The target was a bacterial protein annotated as a polyhydroxyalkanoic acid system protein, or possibly one domain of it. The site lay where a helical surface met neighbouring loops and strands, and it mixed hydrophobic with charged side chains.

Target sequence: MPSVNVVVDHSLNRDDAKERIKKLFDKLKEDFQDKISDVNEIWNENHSDFSFKIMGLLMKGRLSVSSSDVRLDGQIPFTALPFKKLIENTIRKEAINLLSE

The binder was an antibody Fv, numbered here sequentially along each chain.

Starting design: VH: EVQLLESGGGLVQPGGSLRLSCAASGFTFSDFSMNWVRQAPGKGLEWVSSISESGDKIYYADSVKGRFTISRDNSKNTLYLQMNSLRAEDTAVYYCAGDNGKHILDVWGQGTTVTVSS VL: DIQMTQSPSSLSASVGDRVTITCRSSQRILEWLNWYQQKPGKAPKLLIFVADALQSGVPSRFRGSGSETDFTLTISGLQPEDSATYYCQQTLRYPWTFGGGTKVEIK

Backbone model:
Amino acid sequence: MPSVNVVVDHSLNRDDAKERIKKLFDKLKEDFQDKISDVNEIWNENHSDFSFKIMGLLMKGRLSVSSSDVRLDGQIPFTALPFKKLIENTIRKEAINLLSE
Amino acid sequence: EVQLLESGGGLVQPGGSLRLSCAASGFTFSDFSMNWVRQAPGKGLEWVSSISESGDKIYYADSVKGRFTISRDNSKNTLYLQMNSLRAEDTAVYYCAGDNGKHILDVWGQGTTVTVSS
Amino acid sequence: DIQMTQSPSSLSASVGDRVTITCRSSQRILEWLNWYQQKPGKAPKLLIFVADALQSGVPSRFRGSGSETDFTLTISGLQPEDSATYYCQQTLRYPWTFGGGTKVEIK
Repeated sequence: MPSVNVVVDHSLNRDDAKERIKKLFDKLKEDFQDKISDVNEIWNENHSDFSFKIMGLLMKGRLSVSSSDVRLDGQIPFTALPFKKLIENTIRKEAINLLSE
Repeated sequence: EVQLLESGGGLVQPGGSLRLSCAASGFTFSDFSMNWVRQAPGKGLEWVSSISESGDKIYYADSVKGRFTISRDNSKNTLYLQMNSLRAEDTAVYYCAGDNGKHILDVWGQGTTVTVSS
Repeated sequence: DIQMTQSPSSLSASVGDRVTITCRSSQRILEWLNWYQQKPGKAPKLLIFVADALQSGVPSRFRGSGSETDFTLTISGLQPEDSATYYCQQTLRYPWTFGGGTKVEIK
């Protein structure tokens, strides 16, 4: 299973970082129009188990918030491998925006 | 064999109307977002409109908004473009193009020509 | 809207030459960029998607590169059948926009 991995450092306290990153999928949908669909996420303290489609490609994984970074670790089907870089950079761009403001 | 075949082009006066059709075969039409792309004589490509697989999301270029209506009938494997209030600048070859949700136009028809002239 | 600027608008080269076409976006678009080839009287054909991924059946002499705002299509070892107009396209945001095209002619 190809993986998708994004790590974004932050200088916030964990609770503030968590509150900002909770907006990630809403902002992805807003900023990337029809590219994101079928979002499901379940938060449990400082991590979220998520699934969504990007460009119709199913991705599942976990988003974790620590005192120093936010990590997203996901799995994509083999047919999505050419899009791995694009998927990671799309998520990274939005996560950086959320954690920088 | 994957095919898209446009029809319905022709000569029309300014202010007139025309309906383009695009017949699809050789692939699962309902899995594809569909698009119209036009090319004026001697000019580059211009995206016109997109419609999602189920038809629930529709987008238009500003130049055609309010005048053109994209639609699809998945039971007939057919994409449509209703063009009203046509202007000279709408003169172009109109291509039908398919996209399997990845925002890549990897299936194209051969185009149908629309000429808007007095 | 995101404007796409291609350079050059046309070029003439010999068989075997290396040809470079550039595409610049007015905003950062990550890798949301495709390249198409269009021969006279024909529909466009997808060459490259997501900046650098080669479409199935496209010869390996075609290579895409770039990210963010600056993108390049390179043809290494130009062939007679590569005489065509090449278009870049961004798909980050509607309206999707194409570059103005680069016409490649064989000397």

All structures and effects on binding were computed rather than measured. Each mutant was made from the working design, the best up to that point, and compared with it.

The first mutant, heavy G101N/light L30R, was predicted to reduce affinity sharply. Heavy G101, in CDR-H3, had grazed target M55 and G56, while light L30, in CDR-L1, had rested against target T90 and K93. The mutant could not be placed reliably on the target. Arginine may have been repelled by that lysine, or asparagine may have strained the loop.

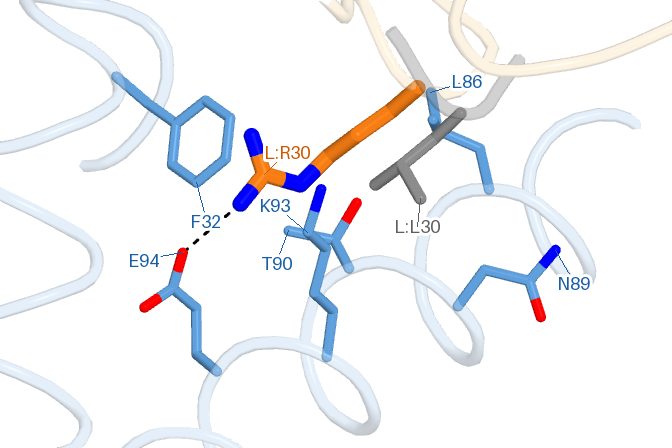
Light L30R near target T90 and K93, with the old side chain in gray, the new one in orange and target residues in blue. These views use one predicted model apiece and draw its polar contacts as dashes; the text counts only contacts that most of the models share.

Light W32Y/Y94R amounted to a predicted upgrade to binding. In CDR-L1, tryptophan had lain against target K35, M55 and L86. Tyrosine kept K35 and L86, exchanged M55 for target F32, and added a hydrogen bond to target T90. In CDR-L3, light Y94 had hydrogen-bonded to target Q33 and D34, whereas arginine formed a salt bridge with D34. Either new polar pairing could have helped, and both swaps entered the working design.

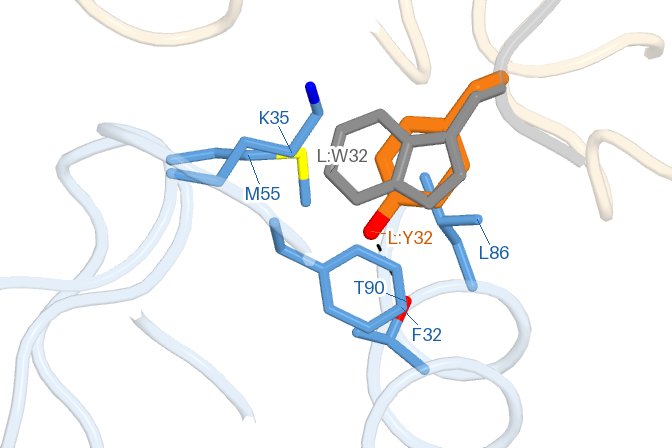
Light W32Y among target F32, K35, M55, L86 and T90.

After heavy Y59K/light Y32W, the modelled hold on the target was looser. Heavy Y59, in CDR-H2, had only brushed target D34, and lysine found no lasting partner despite its complementary charge. Tryptophan regained target M55 but surrendered F32 and the bond to T90, consistent with tyrosine suiting this position better.

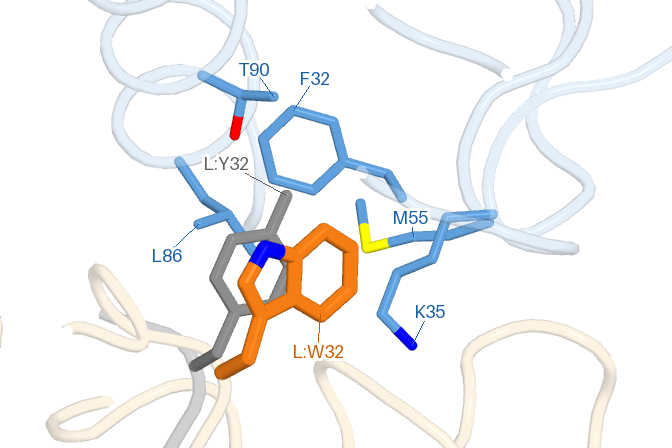
Light Y32W among target F32, K35, M55, L86 and T90.

Light L30F/F49Y was classed as strongly affinity-reducing in the prediction. Light L30 had been touching target F32, and the framework residue light F49 had covered target P82 and F83. Both swaps added bulk at hydrophobic contacts, but no dependable complex emerged to show whether crowding was responsible.

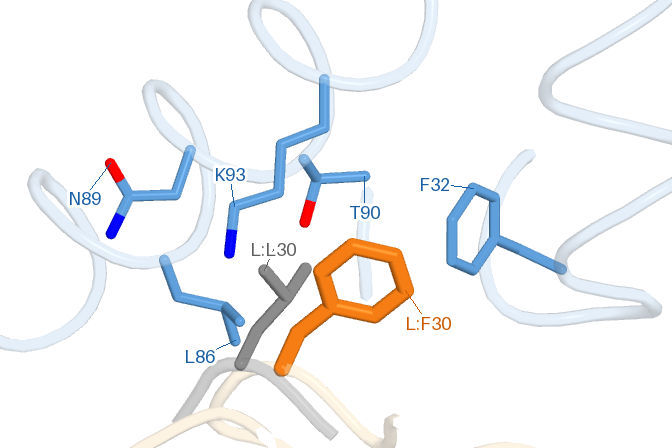
Light L30F near target F32, T90 and K93.

Heavy K102F/light V50I represented a large downgrade to computed binding. Heavy K102, in CDR-H3, and light V50, in CDR-L2, had both leaned on target F83, with the valine also reaching target L86. The mutant's position was uncertain. A rigid ring may have fitted less well than the flexible hydrocarbon stem of lysine, or isoleucine may have been too large.

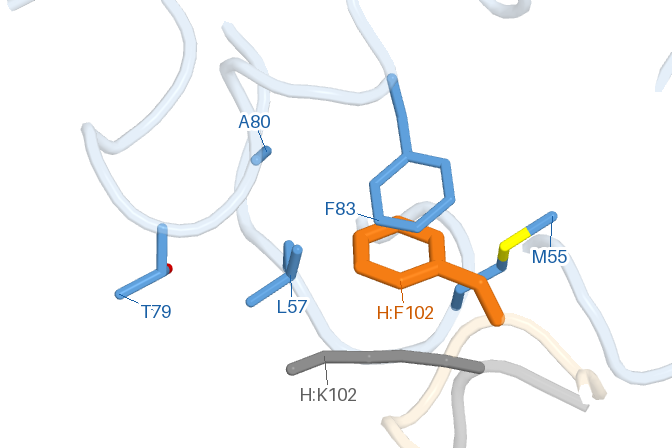
Heavy K102F near target M55, L57 and F83.

With heavy Y59F/light Y32E, the binder was expected to hold far more loosely, and no credible arrangement was found. The heavy swap removed a hydroxyl at a marginal contact with target D34. The light swap took away the ring lying against target F32, K35 and L86, and a carboxylate would plausibly be costly among such largely nonpolar surroundings.

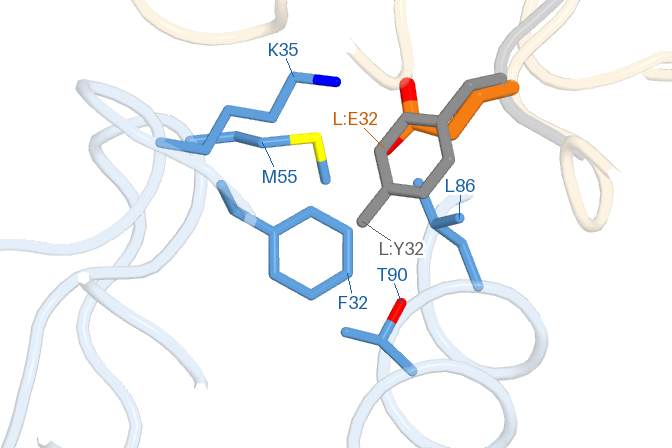
Light Y32E among target F32, K35, L86 and T90.

The single swap heavy H103S was predicted to enhance affinity. This CDR-H3 histidine had pressed against target D34 and K35 and hydrogen-bonded to the latter. Serine retained only the hydrogen bond, and the backbone bond from light L92 to target K35 also disappeared. These losses did not explain the gain, although a smaller side chain may have eased crowding. The swap was carried forward.

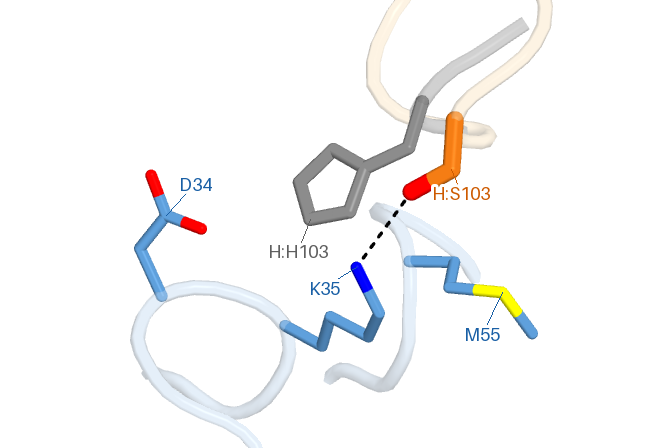
Heavy H103S beside target D34, K35 and M55.

Heavy S103V/light Y32H was a severe downgrade to predicted binding and gave no trustworthy complex. Valine could not reproduce the hydrogen bond from heavy S103 to target K35. Histidine, shorter and more polar than tyrosine, may have struggled to touch target F32 and L86 while also reaching T90.

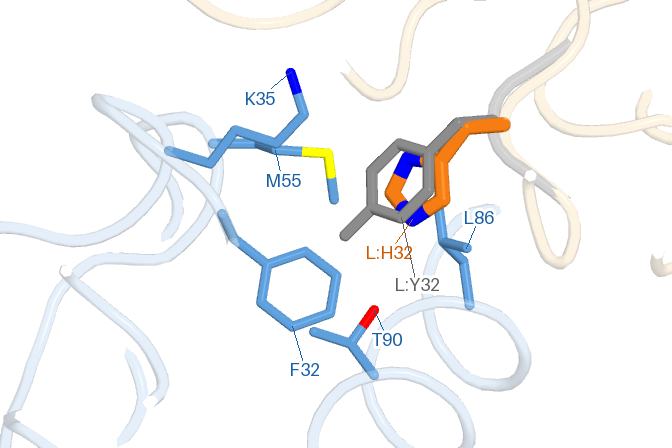
Light Y32H, laid onto the earlier design's pose, among target F32, K35, L86 and T90.

After light L30W/Y32R, the computed hold was much weaker, and the binding mode was unresolved. Light L30 had by then nestled against target F32, N89, T90 and K93, where tryptophan may have lacked room. Arginine removed the aromatic contacts of light Y32 and would have brought a positive charge close to target K35.

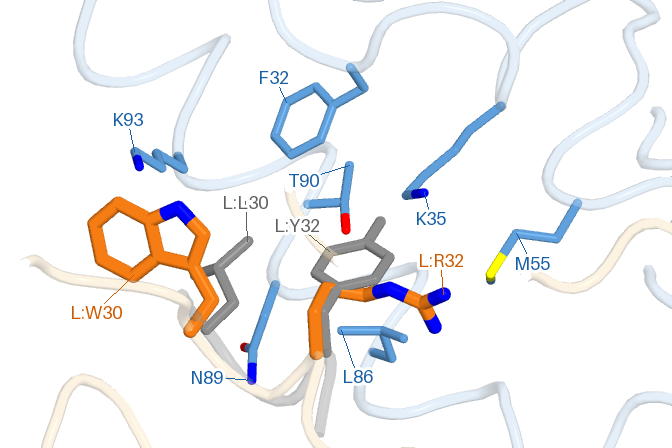
Light Y32R and L30W, laid onto the earlier design's pose, near target F32, K35, T90 and K93.

Light F49Y/R93V fell among the mutants predicted to reduce affinity. Tyrosine covered target P82 and F83 as phenylalanine had, but valine lost the hydrogen bond from light R93, in CDR-L3, to the backbone of target D31. Heavy S103 also let go of target K35, while light L92 regained its bond there and light E31 met target K85. The lost bonds may have mattered, although light F49Y had now appeared in two unfavourable pairs.

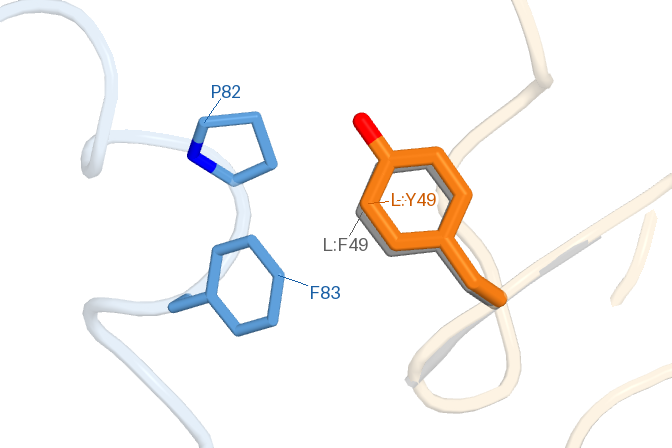
Light F49Y against target P82 and F83.

Light T91I/L92Y counted as an upgrade to modelled binding. Light I91 preserved the backbone hydrogen bond to target K35, while light Y92 stayed against target F32 and added a second such bond to K35. Light E31 gained contact with target K85, whereas heavy S103 lost K35 and light L30 lost F32 and T90. The new side chains may have settled the CDR-L3 backbone around the lysine. Both joined the working design.

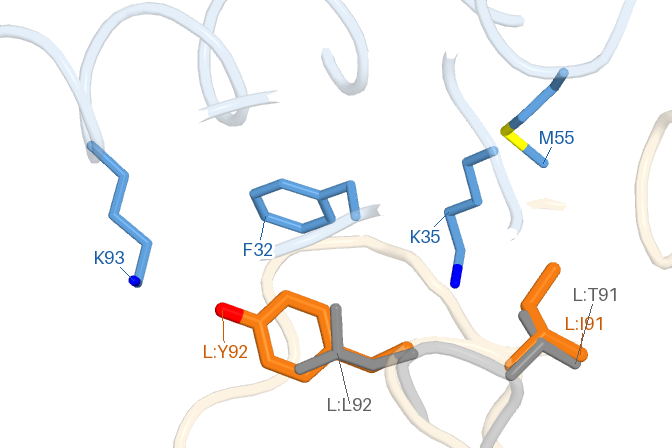
Light T91I and L92Y near target F32, K35 and M55.

Following heavy S103H/D106S, the expected hold was far looser, with no reliable placement. Neither CDR-H3 residue had been in sustained contact with the target, so lost contacts offered no explanation. Histidine had already fared worse than serine here, and removing the aspartate may also have altered the loop's shape.

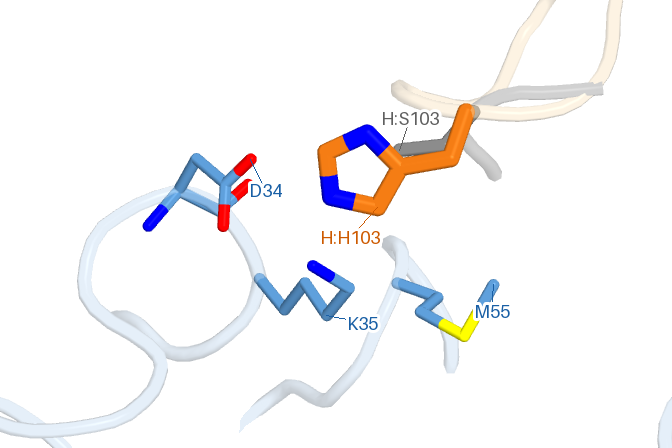
Heavy S103H, laid onto the earlier design's pose, beside target D34, K35 and M55.

Heavy F32Y/light D52S was classed as neutral for predicted affinity and was not retained. Neither position, in CDR-H1 and CDR-L2 respectively, engaged the target consistently before or after the swaps. Light L30 recovered its contact with target T90 without evident benefit.

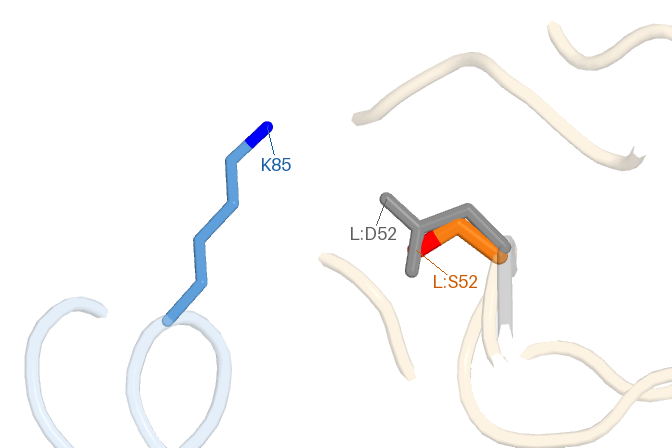
Light D52S near target K85.

Heavy Y59F/light Y32F proved a major downgrade to computed binding, although only two hydroxyls were removed. Light F32 kept the ring contacts with target F32, K35, M55 and L86 but lost the hydrogen bond to T90, which light L30 now touched. Heavy F59 lost the faint contact with target D34. The T90 bond seemed the likelier cause, but the heavy swap could have contributed, especially as the earlier tryptophan mutant had lacked that bond and suffered less.

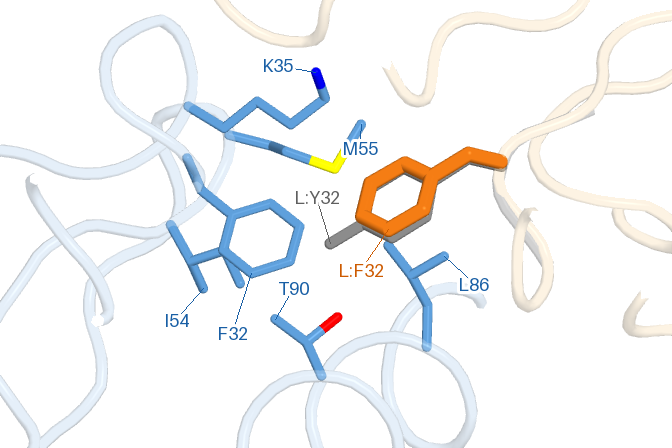
Light Y32F among target F32, K35, M55, L86 and T90.

After light D52S alone, the modelled hold was about as tight as before, and the working design stood. The aspartate had formed a salt bridge with target K85 in the starting design, but that pairing had since lapsed. Serine made no stable contact either, suggesting that the charge had become dispensable.

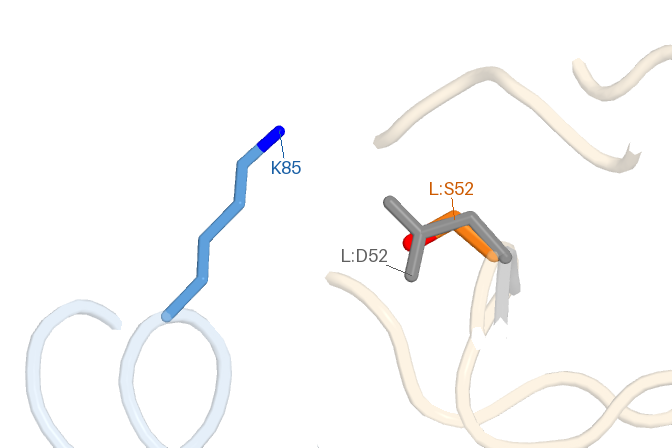
Light D52S near target K85.

Light E31D/D52Y was predicted to reduce affinity. In CDR-L1, the shorter aspartate kept target L86 and the hydrogen bond to N89 but no longer reached K85. Light Y52 lay against target K85 and hydrogen-bonded to the backbone of P82, K85 and L86. Meanwhile, light L30 gained target T90 and light Y32 lost M55. The added bonds apparently did not offset the shorter reach or the shift in packing.

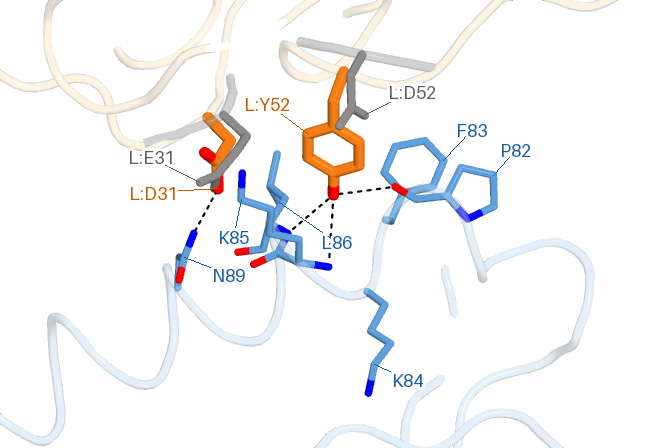
Light E31D and D52Y near target P82, K85, L86 and N89.

The best design overall carried heavy H103S and light W32Y/T91I/L92Y/Y94R. It was predicted to bind far better than the starting design, and its interface was modelled with confidence.

Final design: VH: EVQLLESGGGLVQPGGSLRLSCAASGFTFSDFSMNWVRQAPGKGLEWVSSISESGDKIYYADSVKGRFTISRDNSKNTLYLQMNSLRAEDTAVYYCAGDNGKSILDVWGQGTTVTVSS VL: DIQMTQSPSSLSASVGDRVTITCRSSQRILEYLNWYQQKPGKAPKLLIFVADALQSGVPSRFRGSGSETDFTLTISGLQPEDSATYYCQQIYRRPWTFGGGTKVEIK

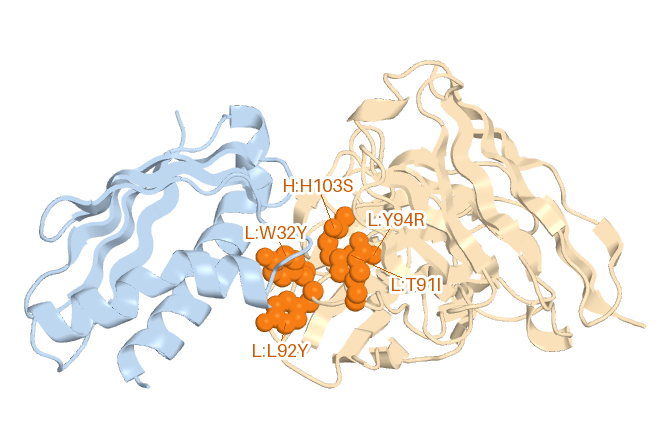
The final complex, with the target in pale blue, the binder in pale orange and side chains that differ from the start as orange spheres.

Taken together, the predictions favoured an interface carried mainly by the light chain, although paired swaps left most individual contributions uncertain. At light 32 they favoured tyrosine, whose ring lay among target F32, K35, M55 and L86 while its hydroxyl reached T90. Light I91 and Y92 offered backbone hydrogen bonds to target K35, with the aromatic side chain against F32. Light R94 supplied a positive charge for target D34, and light E31 had the length to span target K85, L86 and N89.

Around target F83, the predictions favoured keeping the nonpolar surfaces of light F49 and V50, heavy I104 and the stem of heavy K102. Serine was preferred to histidine at heavy 103, while light 52 tolerated the loss of its charge. Mutants with bulkier residues at light 30, 49 or 50, a ring at heavy 102, or any tested replacement for light Y32 fared worse, so these were changes to avoid. Extra hydrogen bonds alone did not ensure a predicted gain.